# Single-residue variants of a minibinder against a Bacteroidota DUF4440 domain-containing protein

The binder covered a long, mostly helical surface at the N-terminal end of its target, a DUF4440 domain-containing protein from Bacteroidota. This surface began with a phenylalanine-rich stretch, continued through mixed charged and aliphatic residues, and ended on neighboring strands.

Target sequence: MFKYFFTLCFLFSSALLAQDKQIVAVENAVTELVDAMVAGDASRLEKITDPNLSYGHSNGLIENQSEFIKALSSGVSNFTEIDIQNQTVSITGKTALVRHFLIGKTHNKDSAPGPVNLGVLTVWQKKGKSWILLARQAYKR

Starting 93-residue minibinder: NQLAVIIILFLIHLILTILEILEKIARGGSGKDIIEIIFLIIEELIMFLLFLKLVKMQFEQQASREGIRRRQERQRRKFNGEDPDEEEEKRHN

Modelled complex:
Amino acid sequence: MFKYFFTLCFLFSSALLAQDKQIVAVENAVTELVDAMVAGDASRLEKITDPNLSYGHSNGLIENQSEFIKALSSGVSNFTEIDIQNQTVSITGKTALVRHFLIGKTHNKDSAPGPVNLGVLTVWQKKGKSWILLARQAYKR
Amino acid sequence: NQLAVIIILFLIHLILTILEILEKIARGGSGKDIIEIIFLIIEELIMFLLFLKLVKMQFEQQASREGIRRRQERQRRKFNGEDPDEEEEKRHN
């Protein structure tokens, strides 16, 4: 009788650890996206984003996947530094919502270097074992 | 923390299994009791393998989060102009 109670508690603890593993996986995906964006690496950006990506800028511009990758790989959009702050992760089934502040610096083509300070929502979809960016919307802080 | 909880639960389960085996031995160890002892050992082996997997998973999660933290610290140092790699790049450019 008491032995089965501890078995159930152990299985419940296993489920909590499995949930935390998914949160860590989403956090790793965010880190890879940030690193790929700073690098302007088209291959890494293609691997971490969905073909139906909707990437919203704080000025209202919306890019699809190919437009997003081209902007970063060509240097038209260029993040020289990105620091992620106040990140929260919420997972429902195979969908993750990540909110954070993006603090850093840009040096866009034909522009002066400048600071960036944005609030960001990213929407992620689990595909197999990977978390893939489906949507992003930035807003000015 | 989660690791401490997992360890404690496994140890309690192990102790209860050992006590159950000892009780069956004290009853004289009939053929049916021997079969039940074998199942208890198999059950505990399965629990131990699951326990090892959970411990490994916990360490992997900790290592991953530490890697993220170190990357963030390195980027913060670059922002403040404290990165030795940035200084080396300036010398080579």

Binder helix 1 and the early part of helix 2 lay against target K3, F6, T7 and F10. Helix 2 then ran past target L17, V24 and D35 to reach E81. All structures and outcomes were computed rather than measured, with each change in binding reflecting how a structure prediction model rated that variant's interface. Each step made one swap in the parent, meaning the best design up to that point.

1. Swapping Q to I at position 61, in binder helix 2, was expected to enhance affinity greatly. The glutamine had hydrogen-bonded to the backbone of target L17 and rested against K21 and V24. Isoleucine gave up that bond and settled against target L17, D20 and K21, while binder Q58 also reached L17. A branched hydrocarbon probably suited the leucine and the carbon portions of its charged neighbors. This variant became the parent.

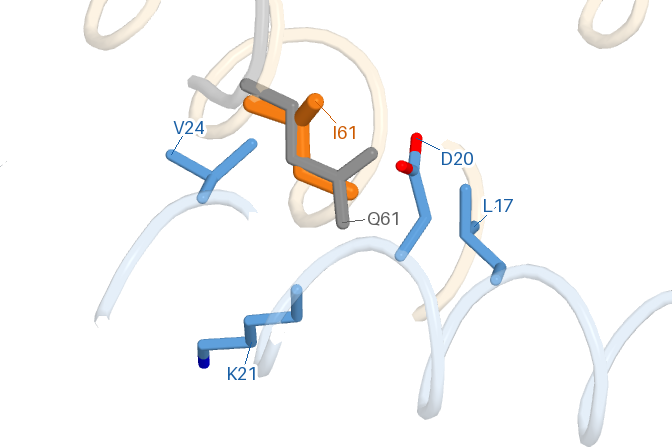
Q to I at position 61, with the old side chain in gray, the new one in orange, and target L17, D20, K21 and V24 in blue. Here and below, any dashes link polar atoms that lie close in one sampled model; the text goes by what most predictions agree on, which may be fewer bonds.

2. Changing F to H at position 79, late in helix 2, left predicted affinity about the same. Phenylalanine had lain against target E81, G104 and K105, whereas histidine made a backbone hydrogen bond to E81. The exchange of surface contact for a polar bond brought no evident benefit, and the parent was kept.

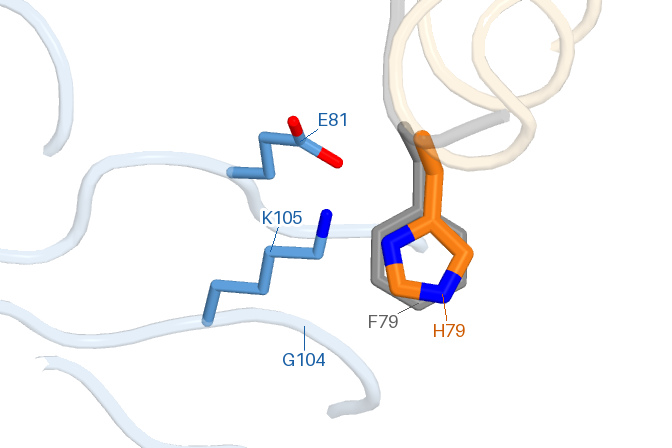
F to H at position 79, with target E81, G104 and K105.

3. The swap of F to R at position 79 was predicted to be tolerated, without gain. A salt bridge to target D83 replaced the ring's contacts. Elsewhere, binder T17 lost its hydrogen bond to target K3, and binder I68 lost contact with target N28. Phenylalanine stayed.

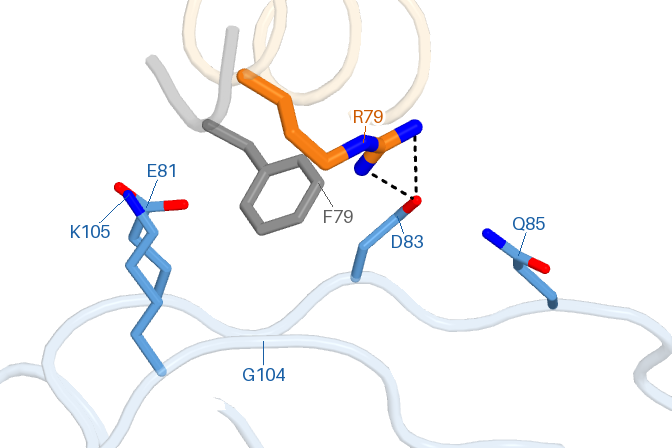
F to R at position 79, with target E81, D83, Q85, G104 and K105.

4. With I to K at position 61, the modelled interaction got weaker. Lysine still touched target L17 and D20, traded K21 for V24, and formed a salt bridge with D20. Binder M57 gained target A18, but the bond from binder T17 to target K3 disappeared. The ion pair may not have repaid the cost of placing a charge at a site better served by hydrocarbon. Isoleucine was retained.

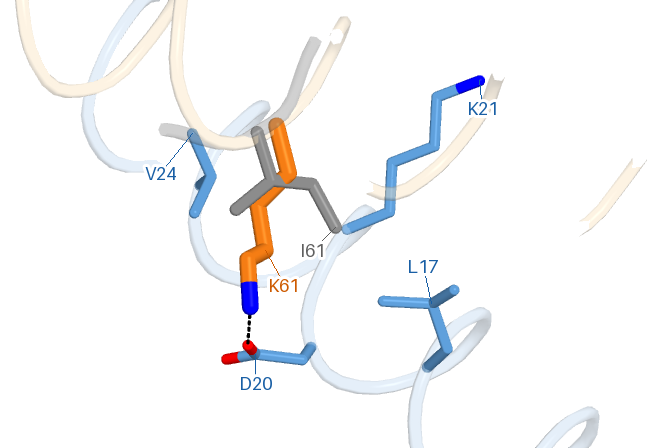
I to K at position 61, with target L17, D20, K21 and V24.

5. Swapping I to M at position 12, in helix 1, was computed to be neutral. Both side chains leaned on target F6, suggesting that this ring accepted a branched or a flexible hydrophobic partner about equally. The parent was unchanged.

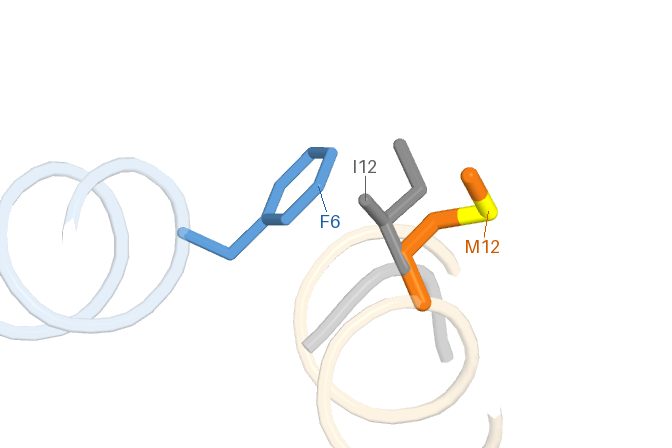
I to M at position 12, beside target F6.

6. Predicted affinity rose with S to M at position 64, in helix 2. In the parent, serine had only grazed target V24 and N28. Methionine made real contact with V24, plausibly because its longer nonpolar chain spanned a gap that serine could not. A backbone hydrogen bond also appeared between binder F79 and target E81. M64 joined I61 in the new parent.

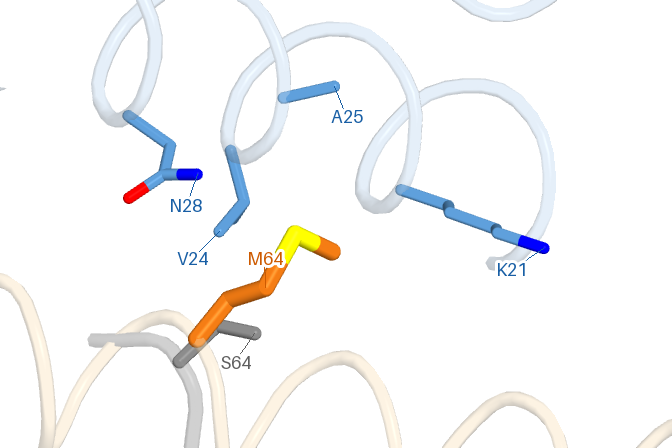
S to M at position 64, with target K21, V24, A25 and N28.

7. The swap of L to D at position 54, in helix 2, was predicted to be advantageous. Leucine had touched target F10, S14 and L17. Aspartate let go of F10, kept the other two and hydrogen-bonded to S14. In helix 1, binder Q2 gained target L17, and binder I6 gained target S13 and L17. Meanwhile, binder Q58 left target L17, and binder F79 lost its backbone bond. A short polar side chain may have both satisfied the serine and let helix 1 settle closer. D54 was carried forward with I61 and M64.

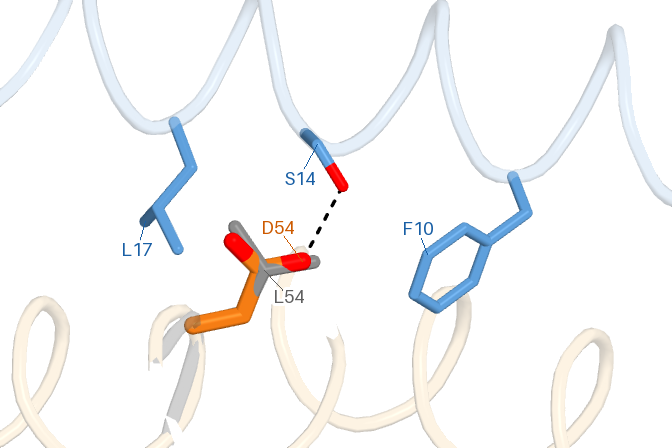
L to D at position 54, with target F10, S14 and L17.

8. Changing D to E at position 54 was expected to reduce affinity sharply. Glutamate touched target F10 as well as S14 and L17, and its hydrogen bond went to the backbone of S14. Binder Q2 and I6 lost the contacts they had just gained. Since the charge was the same, the extra methylene was the likely problem: like leucine, glutamate reached target F10 and may have held helix 1 away. Aspartate remained.

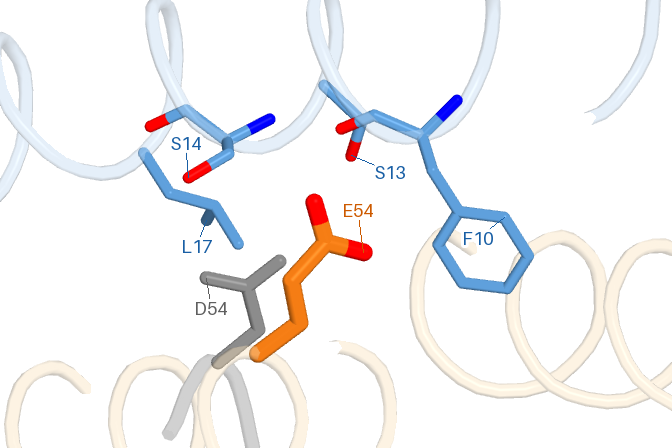
D to E at position 54, with target F10, S13, S14 and L17.

9. Swapping M to K at position 47, in helix 2, was computed to be unfavorable. Methionine had helped cover target F10, whereas lysine hydrogen-bonded to target T7. Neither this bond nor a restored backbone bond between binder F79 and target E81 appeared to make up for lost hydrophobic contact with the ring. The swap was dropped.

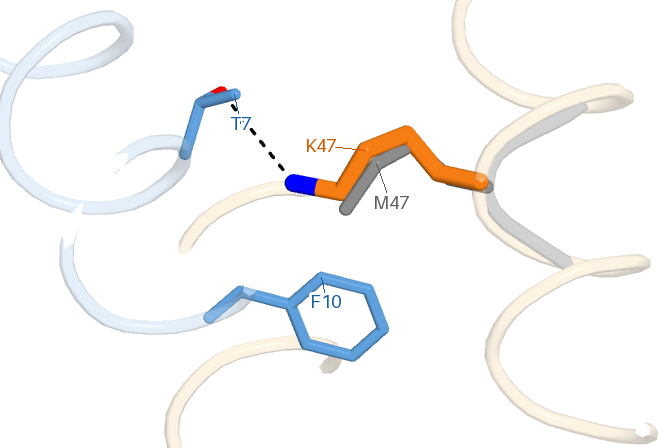
M to K at position 47, with target T7 and F10.

10. With L to F at position 40, in helix 2, the modelled interaction held steady. Leucine had only brushed target K3, and phenylalanine did little more with K3 and Y4. Binder E43 gained contact and a hydrogen bond with target Y4, and binder F79 reached target G104, but these additions made no clear difference. The parent stood.

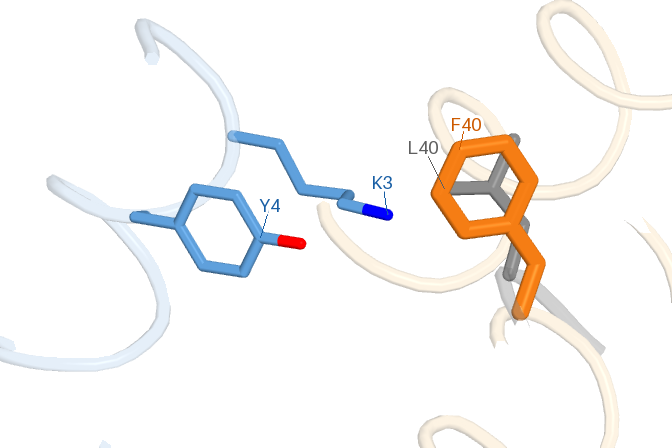
L to F at position 40, with target K3 and Y4.

11. The swap of R to S at position 91, in helix 3, was predicted to be neutral. Neither residue kept up any contact with the target, which probably explained why size and charge mattered little here. The swap was not retained.

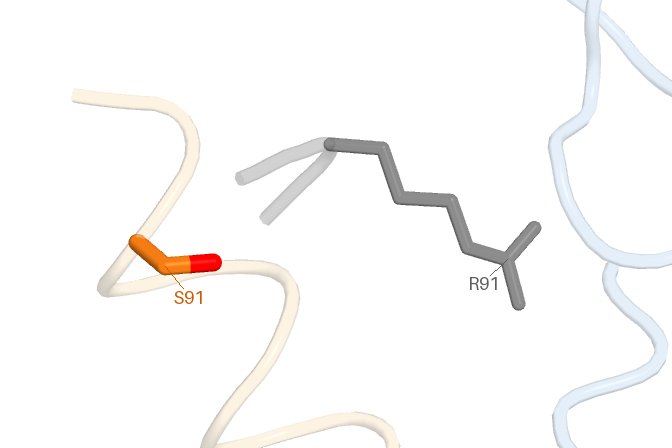
R to S at position 91, with the old binder overlaid on the new pose and no target residue near enough to draw.

12. Predicted affinity was essentially unchanged by Q to R at position 75, in helix 2. Glutamine had skimmed target D35, V38 and I82. Arginine lay against V34, formed a salt bridge with D35 and hydrogen-bonded to the backbone of I82. These richer contacts did not explain the flat result, and the parent was kept.

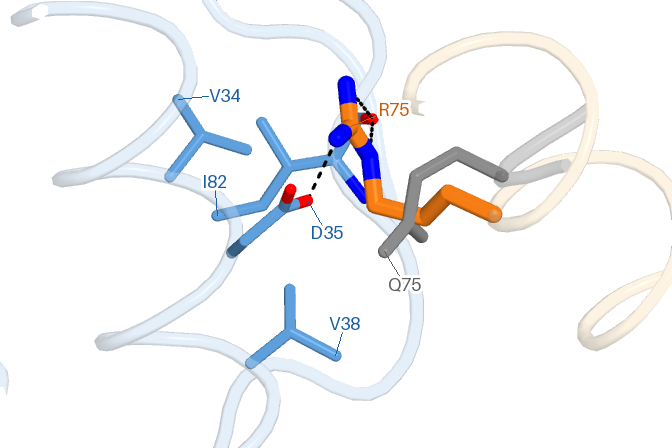
Q to R at position 75, with target V34, D35, V38 and I82.

13. Changing R to Y at position 65, in helix 2, was predicted to be tolerated but no better. Tyrosine preserved the contact with target V24 and gave up the salt bridge to D20. That ion pair may have contributed little, or the ring may have compensated for it. Arginine stayed.

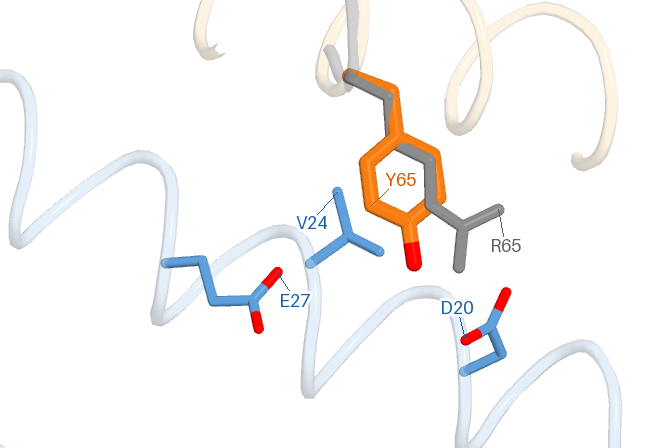
R to Y at position 65, with target D20, V24 and E27.

14. Swapping M to T at position 57, in helix 2, had no clear effect on predicted affinity. Methionine had touched target L17, A18 and K21, and the smaller threonine kept L17 and K21. The alanine contact therefore seemed dispensable. The parent did not change.

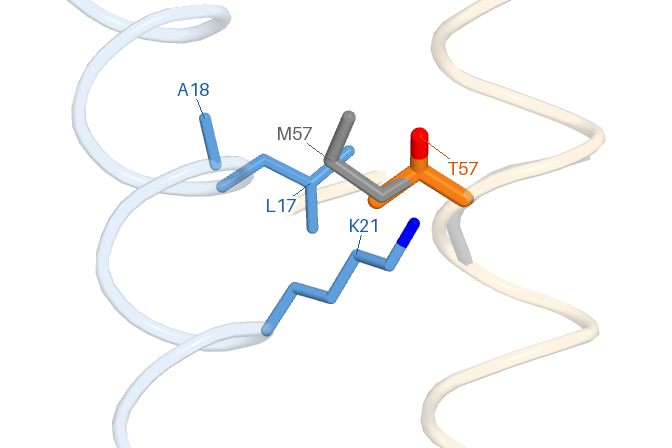
M to T at position 57, with target L17, A18 and K21.

15. The swap of M to Q at position 57 was computed to be neutral. Glutamine also held target L17 and K21 without A18, while binder F79 picked up target G104. Position 57 thus appeared more accepting of polar side chains than position 61, one helical turn away. Methionine was retained.

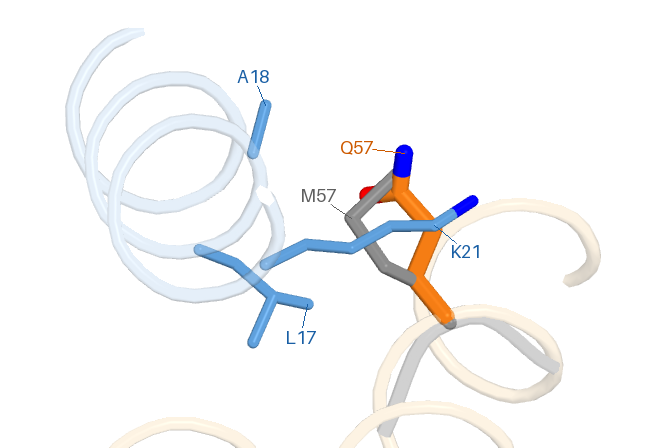
M to Q at position 57, with target L17, A18 and K21.

16. After K to R at position 78, late in helix 2, the modelled interaction was about as strong as before. Lysine had made no lasting contact, and arginine only approached target V38 and E81, probably too loosely to matter. Binder F79 gained target G104, and binder T17 lost its bond to target K3. The swap was set aside.

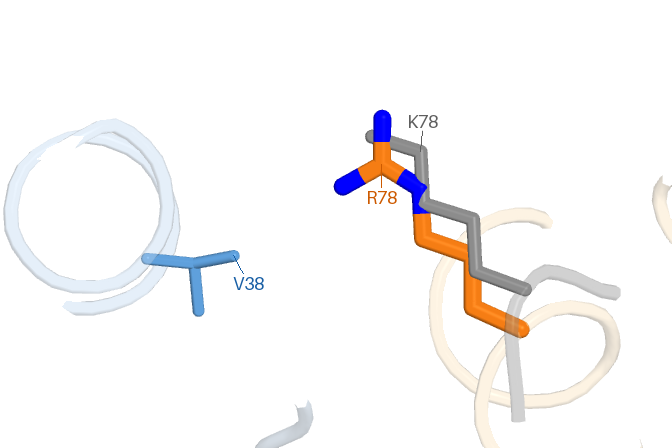
K to R at position 78, beside target V38.

17. Changing L to D at position 40 was expected to leave affinity much the same. Aspartate turned a glancing contact with target K3 into a salt bridge. Binder E20 and E43 already paired with that lysine, so another acid may have been redundant. Leucine remained.

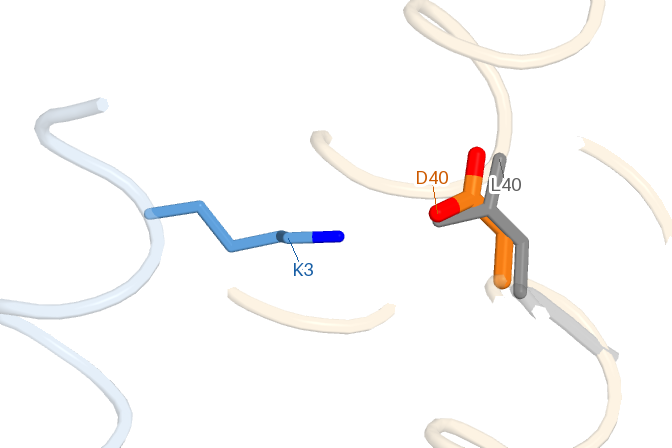
L to D at position 40, beside target K3.

18. Swapping L to I at position 40 was predicted to make little difference. Isoleucine, like leucine, scarcely reached target K3. Binder F79 gained target G104, while the bond from binder T17 to target K3 was lost. The similar results for aliphatic, aromatic and acidic residues suggested a peripheral position, and the parent was kept.

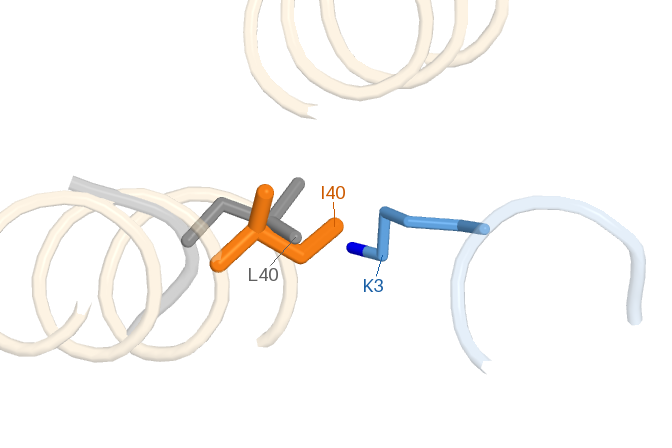
L to I at position 40, beside target K3.

19. With F to M at position 79, predicted affinity stayed level. Phenylalanine in this parent had touched target E81. Methionine reached both E81 and D83, and binder R71 made added contact with target D35. As with histidine and arginine, the target's strands seemed largely indifferent to the side chain offered. The swap was not adopted.

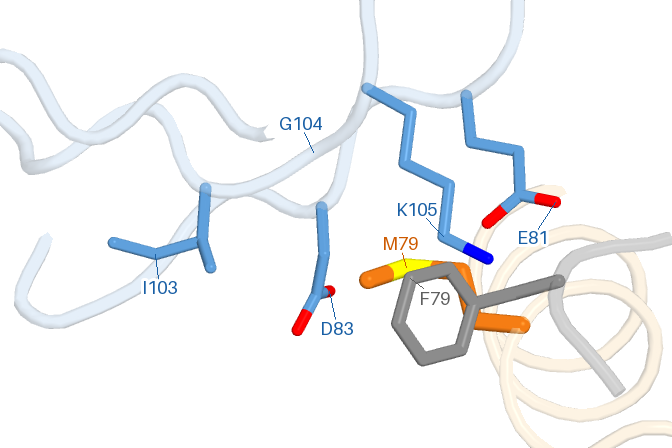
F to M at position 79, with target E81, D83, I103, G104 and K105.

The best design overall came from step 7 and combined Q to I at position 61, S to M at position 64 and L to D at position 54. Its modelled interaction was far stronger than that of the starting design, and its interface was predicted with confidence.

Final sequence: NQLAVIIILFLIHLILTILEILEKIARGGSGKDIIEIIFLIIEELIMFLLFLKDVKMQFEIQAMREGIRRRQERQRRKFNGEDPDEEEEKRHN

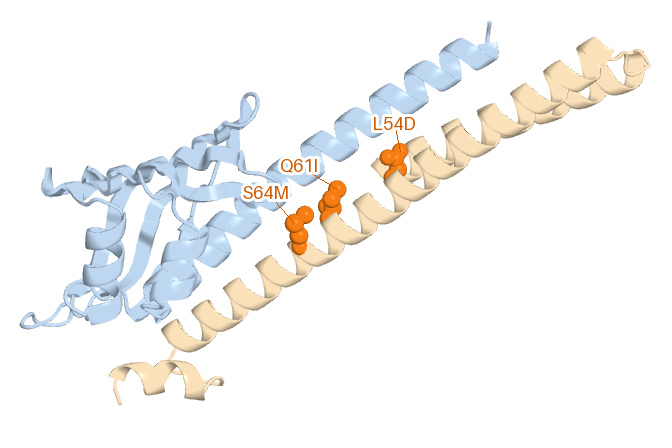
The whole final complex, with the target in pale blue, the binder in pale orange and the side chains that differ from the start as orange spheres.

Against this target, the predictions favored nonpolar side chains facing the helical stretch from L17 to A25. Isoleucine at binder position 61 gave the largest predicted gain, and methionine at 64 supplied the reach to meet target V24. At binder position 54 they favored the short aspartate, which bonded to target S14 and was accompanied by closer contact from helix 1. At position 47 they favored methionine against target F10. Binder L9, L16, L50 and F51 also covered the target's phenylalanines, and binder E20 and E43 paired with target K3, although none of these was varied.

The predictions disfavored lysine at binder positions 47 and 61, glutamine at 61 and, markedly, glutamate at 54. Binder positions 12, 40, 57, 65, 75, 78, 79 and 91 accepted the swaps tried without clear benefit. No swap that gave the new side chain a salt bridge raised predicted affinity, so the models favored a close fit at the middle of the interface over extra charge pairs.